Scientist: The target is a DUF6957 domain-containing protein from Gammaproteobacteria, possibly just one domain of it: MNIEEFLDQTDRVFNDEGIPCDFGCSQHSIPTMIEYVKNNLSPYPYTVVSGWKWIDIDVSKEIKEDLKKYGFKPCALFARKVIDAERMRRFNSVRTTLLQGFHNNCIFLTQNTAYILCGPGKRVSINSRVFSSLMG

The starting nanobody, numbered sequentially along its chain, is: EVQLVESGGGLVQPGGSLRLSCAASGFNFRLRNMSWVRQAPGKGLEWVSYINWNGSDTNYADSVKGRFTISRDNSKNTLYLQMNSLRAEDTASYYCARLDVEYGPRLVWGQGTLVTVSS

A model of the two together, with the target as the first chain:
């Protein structure tokens, strides 16, 4: 992968581009989704987000199967805004770790948080080396 | 400090049974998917079994399917592996493990417990 391709993929995460994604819930549904998390995904804290982007991490079939052995999928989430959160947060935007479960078309469960996706979002695919550099 | 402490290993005859335990501390065990992995003398690490955070989903390597059962007790922060119909090829150090994904994938495991299957 050359530098031009690398920079283009990093831009995909943070810009307004991407494939429109029909996941997410309406703002009116947020209280219901919070109750779902409390009743079905306890003890995970919830975080409600908007301006979200679903990131598919392009990995080999072997790596995908290895992640599955430990209960993960090669997907992460970036969100521009935190609307509501069960725990105090220091930042208004979010970069998540890997997906371990997806519920009700709008609840992105990681190993530490249940993210409720409010409103419309986008979906992009990026190379695993690009993703690793963005995680730090 | 994250700690995973395995116990219950020992010497057994082929066809015998053992139950391994893993005591977890220093993290929220109830939020973590857990696994058993093993390492035979002079060999690489081999994945054995997986259980998700609430116990609703389990999976096994083909070599142990039908003979081993993974379980967990979240109230006791303990992971278990029931091993039945043991074979010589099951001889290994057994480790409970979790995959940390916060700063890239990294496998975390304990000190292990040795299982020796010998006649």
């Amino acid at each position: 992968m050359n530098i031009e391709e690398f920079l283009d993929q990093t831009d995909r995460v943070f810009n307004d581009e991407g494939i429109p994604c029909d996941f997410g819930c309406s703002q009116h549904s947020i209280p219901t989704m919070i109750e779902y998390v409390k009743n079905n995904l306890s003890p995970y804290p919830y975080t409600v987000v908007s301006g979200w982007k679903w990131i598919d991490i392009d990995v080999s079939k072997e790596i995908k199967e290895d992640l599955k052995k430990y209960g993960f999928k090669p997907c992460a989430l970036f969100a521009r805004k935190v609307i509501d959160a069960e725990r105090m947060r220091r930042f208004n935007s979010v970069r998540t770790t890997l997906l371990q479960g997806f519920h009700n078309n709008c609840i992105f469960l990681t190993q530490n948080t249940a993210y409720i996706l409010c409103g419309p979002g986008k979906r992009v695919s990026i190379n695993s080396r690009v993703f690793s550099s963005l995680m730090g | 400090e994250v700690q995973l402490v395995e116990s219950g290993g020992g010497l057994v005859q082929p066809g015998g049974s053992l139950r391994l335990s893993c005591a977890a501390s220093g993290f929220n065990f109830r939020l973590r998917n857990m696994s058993w992995v093993r390492q035979a003398p002079g060999k690489g690490l081999e994945w054995v079994s997986y259980i998700n955070w609430n116990g609703s989903d389990t999976n096994y390597a083909d070599s142990v399917k039908g003979r081993f059962t993974i379980s967990r007790d979240n109230s006791k922060n303990t992971l278990y592996l029931q091993m039945n119909s043991l074979r010589a090829e099951d001889t290994a150090s057994y480790y409970c493990a979790r995959l940390d994904v916060e700063y890239g994938p990294r496998l975390v495991w304990g000190q292990g417990t040795l299982v020796t299957v010998s006649s």

Colleague: All structures and binding effects here are model predictions, so experiments might show something different.

Scientist: Would L to G at position 31 of the binder tighten or loosen its grip?

Colleague: Loosen it greatly, in the prediction. L31, in CDR1, rests against the target's P43 and Y44, and its backbone hydrogen-bonds to Y44. With glycine, no reliable binding pose emerges, probably because the packing side chain is gone and the loop is more flexible.

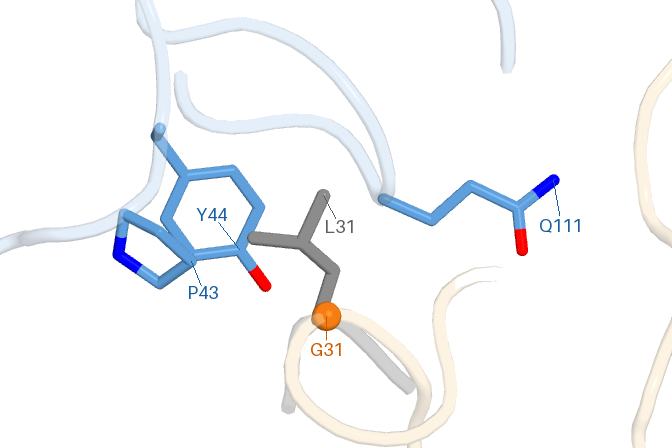
L to G at position 31 near target P43, Y44 and Q111, with the old side chain gray, the new orange and target residues blue. Throughout, dashed lines are the polar contacts of just the one model drawn; the discussion ignores those that don't recur across predictions.

Scientist: Would L to F at position 99 help or hurt?

Colleague: Help, by prediction, so this mutant becomes the incumbent. In CDR3, L99 touches the target's Y70 and F72; the larger ring also reaches L67, plausibly filling that hydrophobic patch better. The backbones of binder residues 99 and 101 gain hydrogen bonds to target Q111, and V101 now packs against it too.

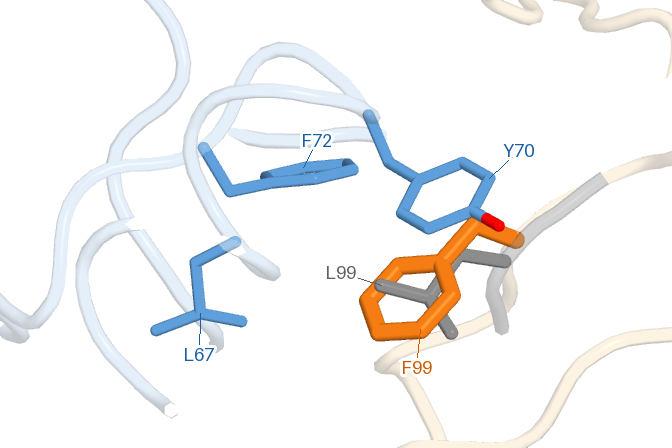
L to F at position 99, with target L67, Y70 and F72.

Scientist: Does a mutant with R to V at position 30, W to N at 53 and L to W at 107 bind more tightly than the incumbent?

Colleague: No, it is predicted to bind far less tightly and has no dependable pose. In the incumbent, R30 of CDR1 touches target P43, W53 of CDR2 covers L41, P43 and Y44, and L107 of CDR3 meets Y70. Lost packing or crowding could be responsible, but no single substitution can be blamed.

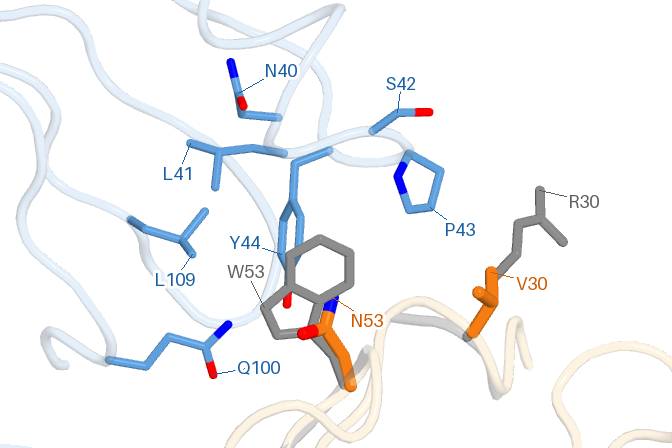
W to N at 53 and R to V at 30, overlaid on the earlier pose near target L41, P43 and Y44.

Scientist: Do Y to F at position 50, F to W at 99 and L to F at 107 leave binding unchanged?

Colleague: No, computed binding falls sharply, with no convincing pose. All three original residues contact target Y70, with Y50 of CDR2 also touching K69 and G71. Two bulkier side chains may overcrowd that area, though Y50 loses its hydroxyl at the same time.

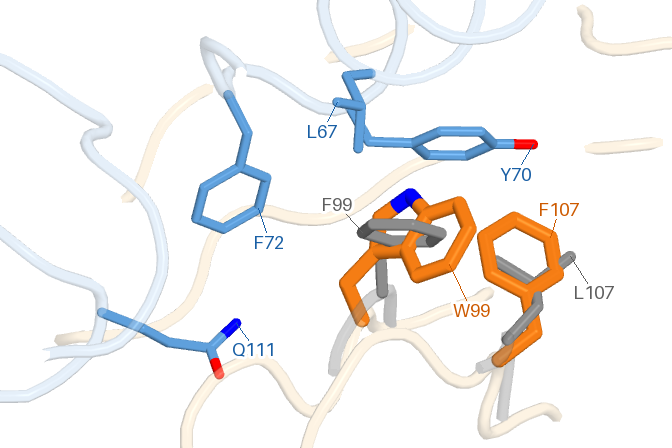
F to W at 99 and L to F at 107, placed on the earlier pose beside target L67, Y70 and F72.

Scientist: L to T at position 31, W to V at 53 and V to F at 101: good idea or bad idea for binding?

Colleague: Bad idea; predicted affinity plunges and the pose becomes uncertain. The first two shrink side chains lying against target P43 and Y44. The third puts a ring where valine fits against F72, L98 and Q111. Any of them might disrupt the fit.

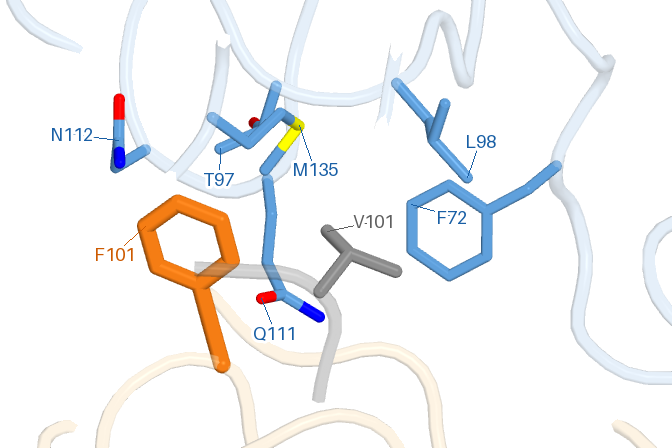
V to F at 101, overlaid on the earlier pose near target F72, L98 and Q111.

Scientist: Would L to M at position 31 tighten or loosen the grip?

Colleague: The model has it tightening, and this is the new incumbent, carrying M31 and F99. Methionine keeps leucine's contacts with target P43 and Y44, including the backbone hydrogen bond, and adds N112. Its longer, flexible side chain seems to provide extra reach while staying hydrophobic.

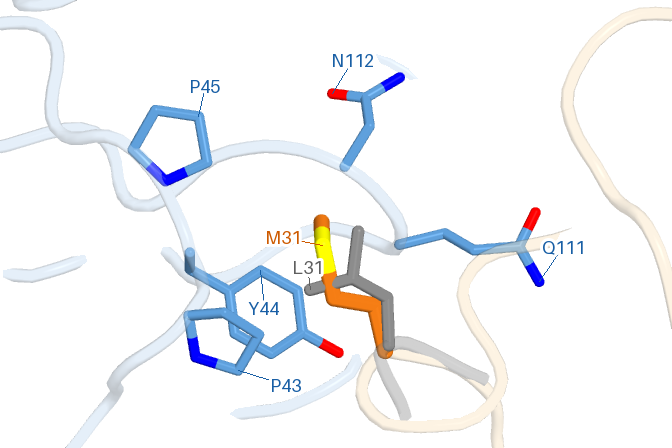
L to M at position 31, with target P43, Y44 and N112.

Scientist: Would V to T at position 101 help or hurt?

Colleague: It is expected to hurt badly, leaving no trustworthy pose. Threonine is about valine's size but swaps a methyl for a hydroxyl. In this incumbent, that polar group may be poorly accommodated beside target F72 and L98, although the old contacts can't establish the cause.

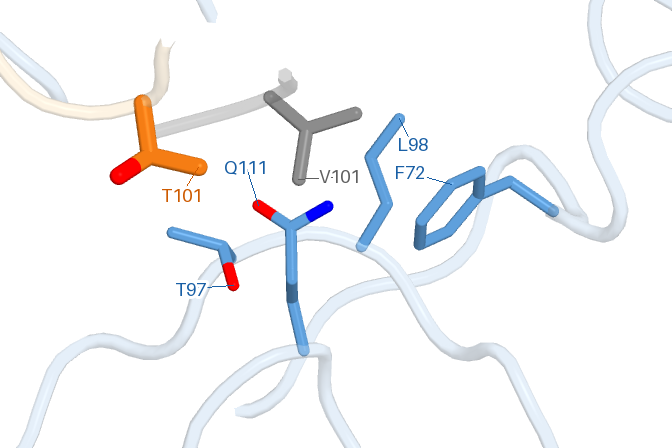
V to T at 101, placed on the earlier pose beside target F72, L98 and Q111.

Scientist: Does going back from F to L at position 99 give tighter binding than the incumbent?

Colleague: No, predicted binding is about as tight, so the incumbent keeps F99. Leucine holds on to target Y70 and F72 and the backbone bond to Q111, while the L67 contact and V101's bond to Q111 disappear. With M31 present, the ring's earlier advantage is no longer evident.

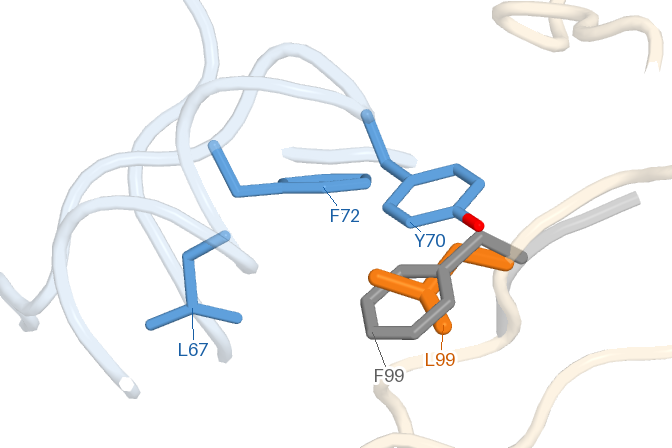
F to L at position 99, with target L67, Y70 and F72.

Scientist: Does Y to D at position 50 leave binding unchanged?

Colleague: No, modelled binding drops steeply, and no pose is convincing. The tyrosine lies along target K69, Y70 and G71. Aspartate is too short to cover that stretch, and its charge may be costly to bury, even with a lysine nearby.

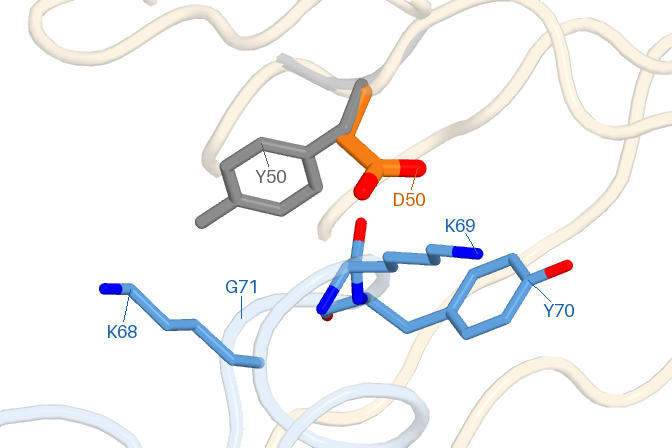
Y to D at 50, overlaid on the earlier pose near target K69, Y70 and G71.

Scientist: M to F at position 31, R to K at 32 and D to N at 100: good idea or bad?

Colleague: Bad, with a large predicted loss and no settled pose. A rigid ring replaces methionine against target P43, Y44 and N112. In CDR1, R32 rests on Q111, and lysine keeps its charge but not its flat guanidinium group. The binder's D100, in CDR3, only grazes Q111. These effects can't be separated.

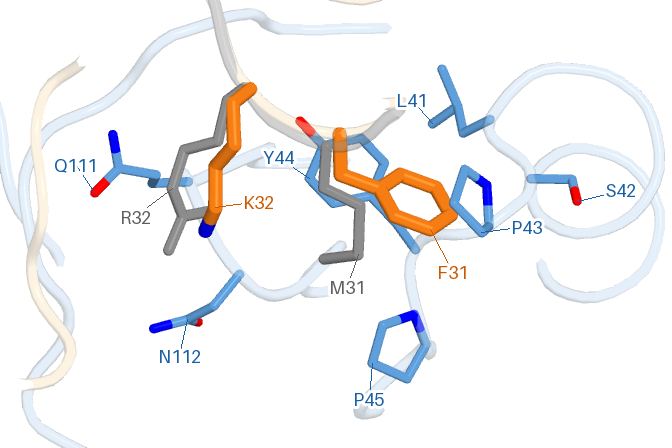
M to F at 31 and R to K at 32, placed on the earlier pose near target P43, Y44, Q111 and N112.

Scientist: Would R to L at position 32, on its own, tighten or loosen the grip?

Colleague: Loosen it considerably, the predictions say, with no reliable pose remaining. Arginine's long, polar side chain may suit the target's Q111 better than a branched hydrocarbon does, but that one contact hardly explains so large a loss.

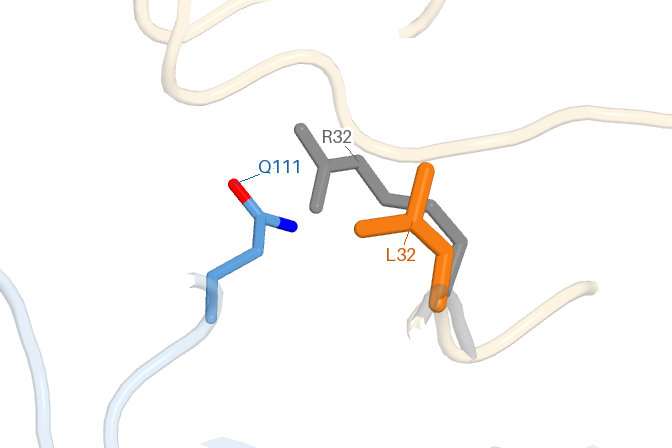
R to L at 32, overlaid on the earlier pose beside target Q111.

Scientist: Would W to L at position 53 help or hurt?

Colleague: Hurt a great deal, by prediction; the binder finds no clear placement. Tryptophan's broad ring spans target L41, P43 and Y44. Leucine is hydrophobic too, so the loss suggests that this site needs a large, flat surface as well.

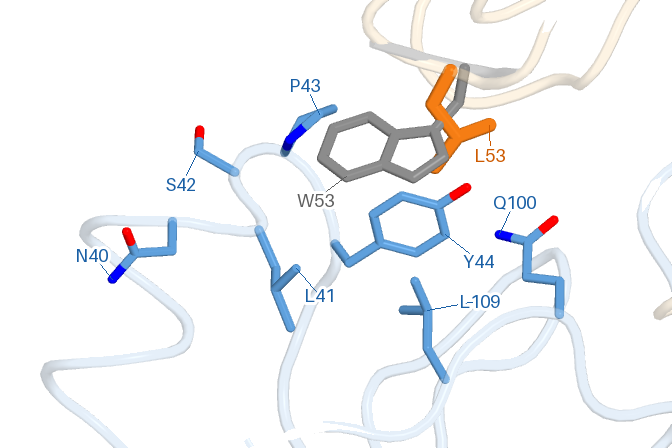
W to L at 53, placed on the earlier pose near target L41, P43 and Y44.

Scientist: With R to G at position 32, Y to G at 50 and E to L at 102, does the mutant bind more tightly?

Colleague: No, less tightly in the model, though it keeps a pose. G32 leaves target Q111 and just brushes Y44, G50 makes no lasting contact, and binder N33 loses its hydrogen bond to target Q100. CDR3 position 102 skims T97, Q111 and N112 either way. Lost packing is a plausible cause, but evidently a pose can survive without R32 and Y50.

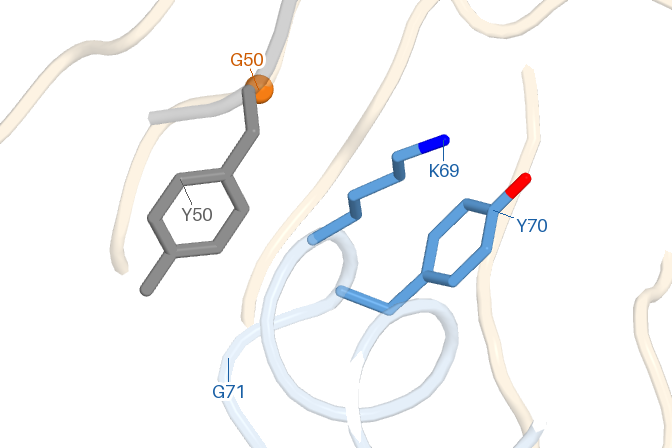
Y to G at position 50, with target K69, Y70 and G71.

Scientist: Do R to L at position 32, V to I at 101 and E to K at 102 leave binding unchanged?

Colleague: No, expected binding falls a long way, without a credible pose. L32 did that alone, so it could be enough here. That leaves little to learn about the extra bulk against target F72 and L98, or the charge reversal at the interface's edge.

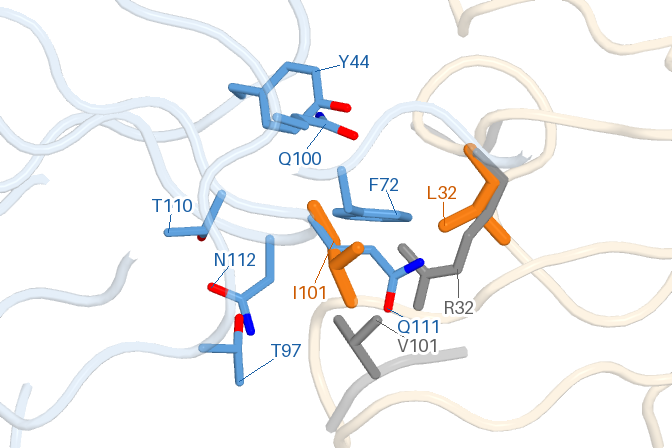
V to I at 101 and R to L at 32, overlaid on the earlier pose near target Y44, F72 and Q111.

Scientist: F to Q at position 99: good idea or bad for binding?

Colleague: Bad; computed affinity collapses and the pose is uncertain. Glutamine brings a polar amide to the patch formed by target L67, Y70 and F72. Since leucine and phenylalanine both work there, hydrophobic character appears to matter more than aromaticity.

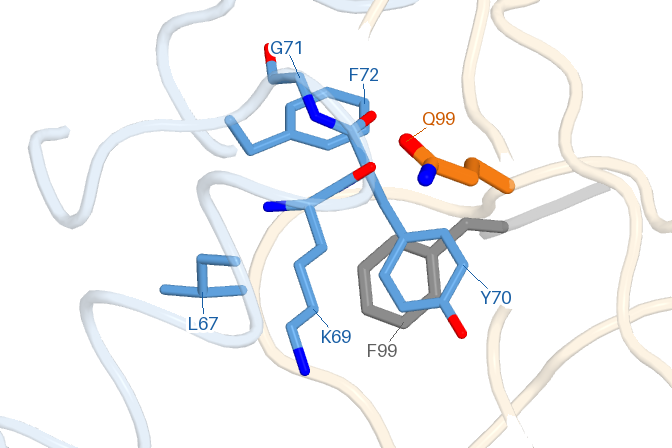
F to Q at 99, placed on the earlier pose beside target L67, Y70 and F72.

Scientist: Would R to Y at position 32, F to L at 99 and V to I at 101 tighten or loosen the grip?

Colleague: Loosen it, according to the model. Y32 still rests on target Q111, while L99 gives up L67. I101 keeps F72 and L98 and adds T97, but loses both packing and the backbone bond to Q111. L99 alone made little difference, which points to the other substitutions or to the combination.

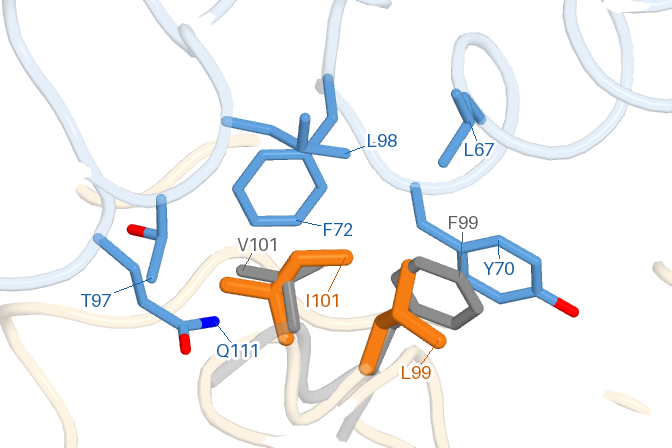
V to I at 101 and F to L at 99, with target Y70, F72, T97, L98 and Q111.

Scientist: Would F to L at position 99, D to E at 100 and V to T at 101 help or hurt?

Colleague: Help, in the prediction, making this the incumbent. L99 again gives up target L67, and E100 only grazes Q111, as aspartate did. T101 no longer packs against Q111, but keeps the backbone bond, adds a side-chain hydrogen bond to it, and still touches F72 and L98. Threonine fared poorly alongside F99 and D100, so its new neighbours may let the hydroxyl reach a partner. The gain belongs to the combination.

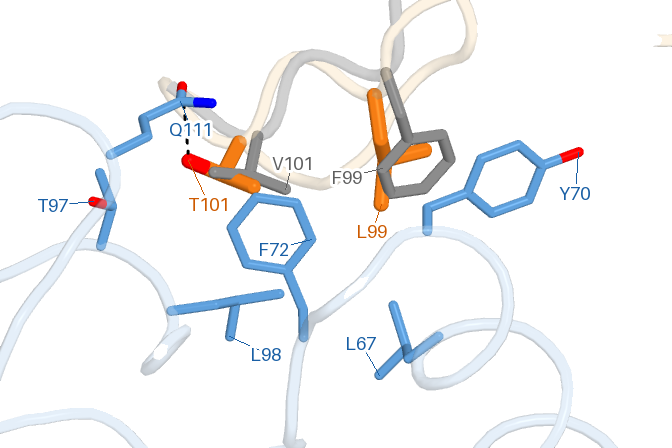
V to T at 101 and F to L at 99, with target Y70, F72, L98 and Q111.

Scientist: Which design comes out best overall?

Colleague: That last mutant, which differs from the start by M31, E100 and T101. It is predicted to bind far better than the starting nanobody, with moderate confidence in the interface. Its sequence is: EVQLVESGGGLVQPGGSLRLSCAASGFNFRMRNMSWVRQAPGKGLEWVSYINWNGSDTNYADSVKGRFTISRDNSKNTLYLQMNSLRAEDTASYYCARLETEYGPRLVWGQGTLVTVSS

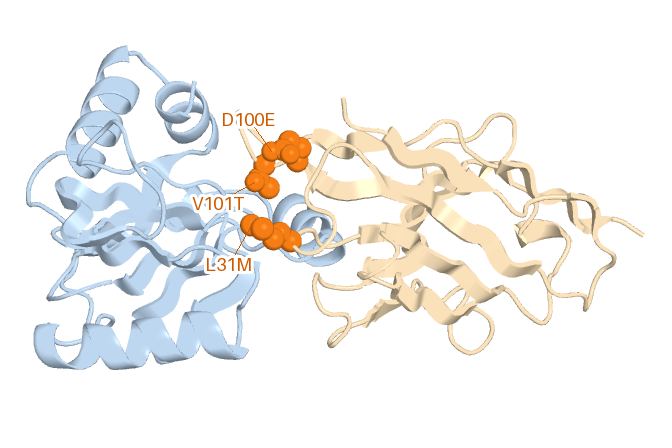
The final complex, with the target pale blue, the binder pale orange and side chains that differ from the start as orange spheres.

Scientist: So what does this target want from a binder?

Colleague: The predictions favor two hydrophobic contact areas, supported by hydrogen bonds. Around target P43 and Y44, they favor a long, flexible methionine at binder position 31 and a broad tryptophan at 53. Around target Y70 and F72, they favor leucine or phenylalanine at 99 and tyrosine at 50. Binder S35, W47 and L107 also pack there, and N33 hydrogen-bonds to the target's Y70 backbone and Q100, though none of those four is varied alone.

Target Q111 is a key polar partner. In the final model, binder R32 hydrogen-bonds to its backbone and to N112, and the backbones at 99 and 101 bond to Q111 too. Position 101 suits a small branched side chain, with threonine favored only in the company of L99 and E100.

The predictions argue against glycine at 31, leucine at 32 or 53, aspartate at 50 and glutamine at 99. Extra bulk at 101 or 107 looks unpromising as well, although that evidence comes only from combined substitutions.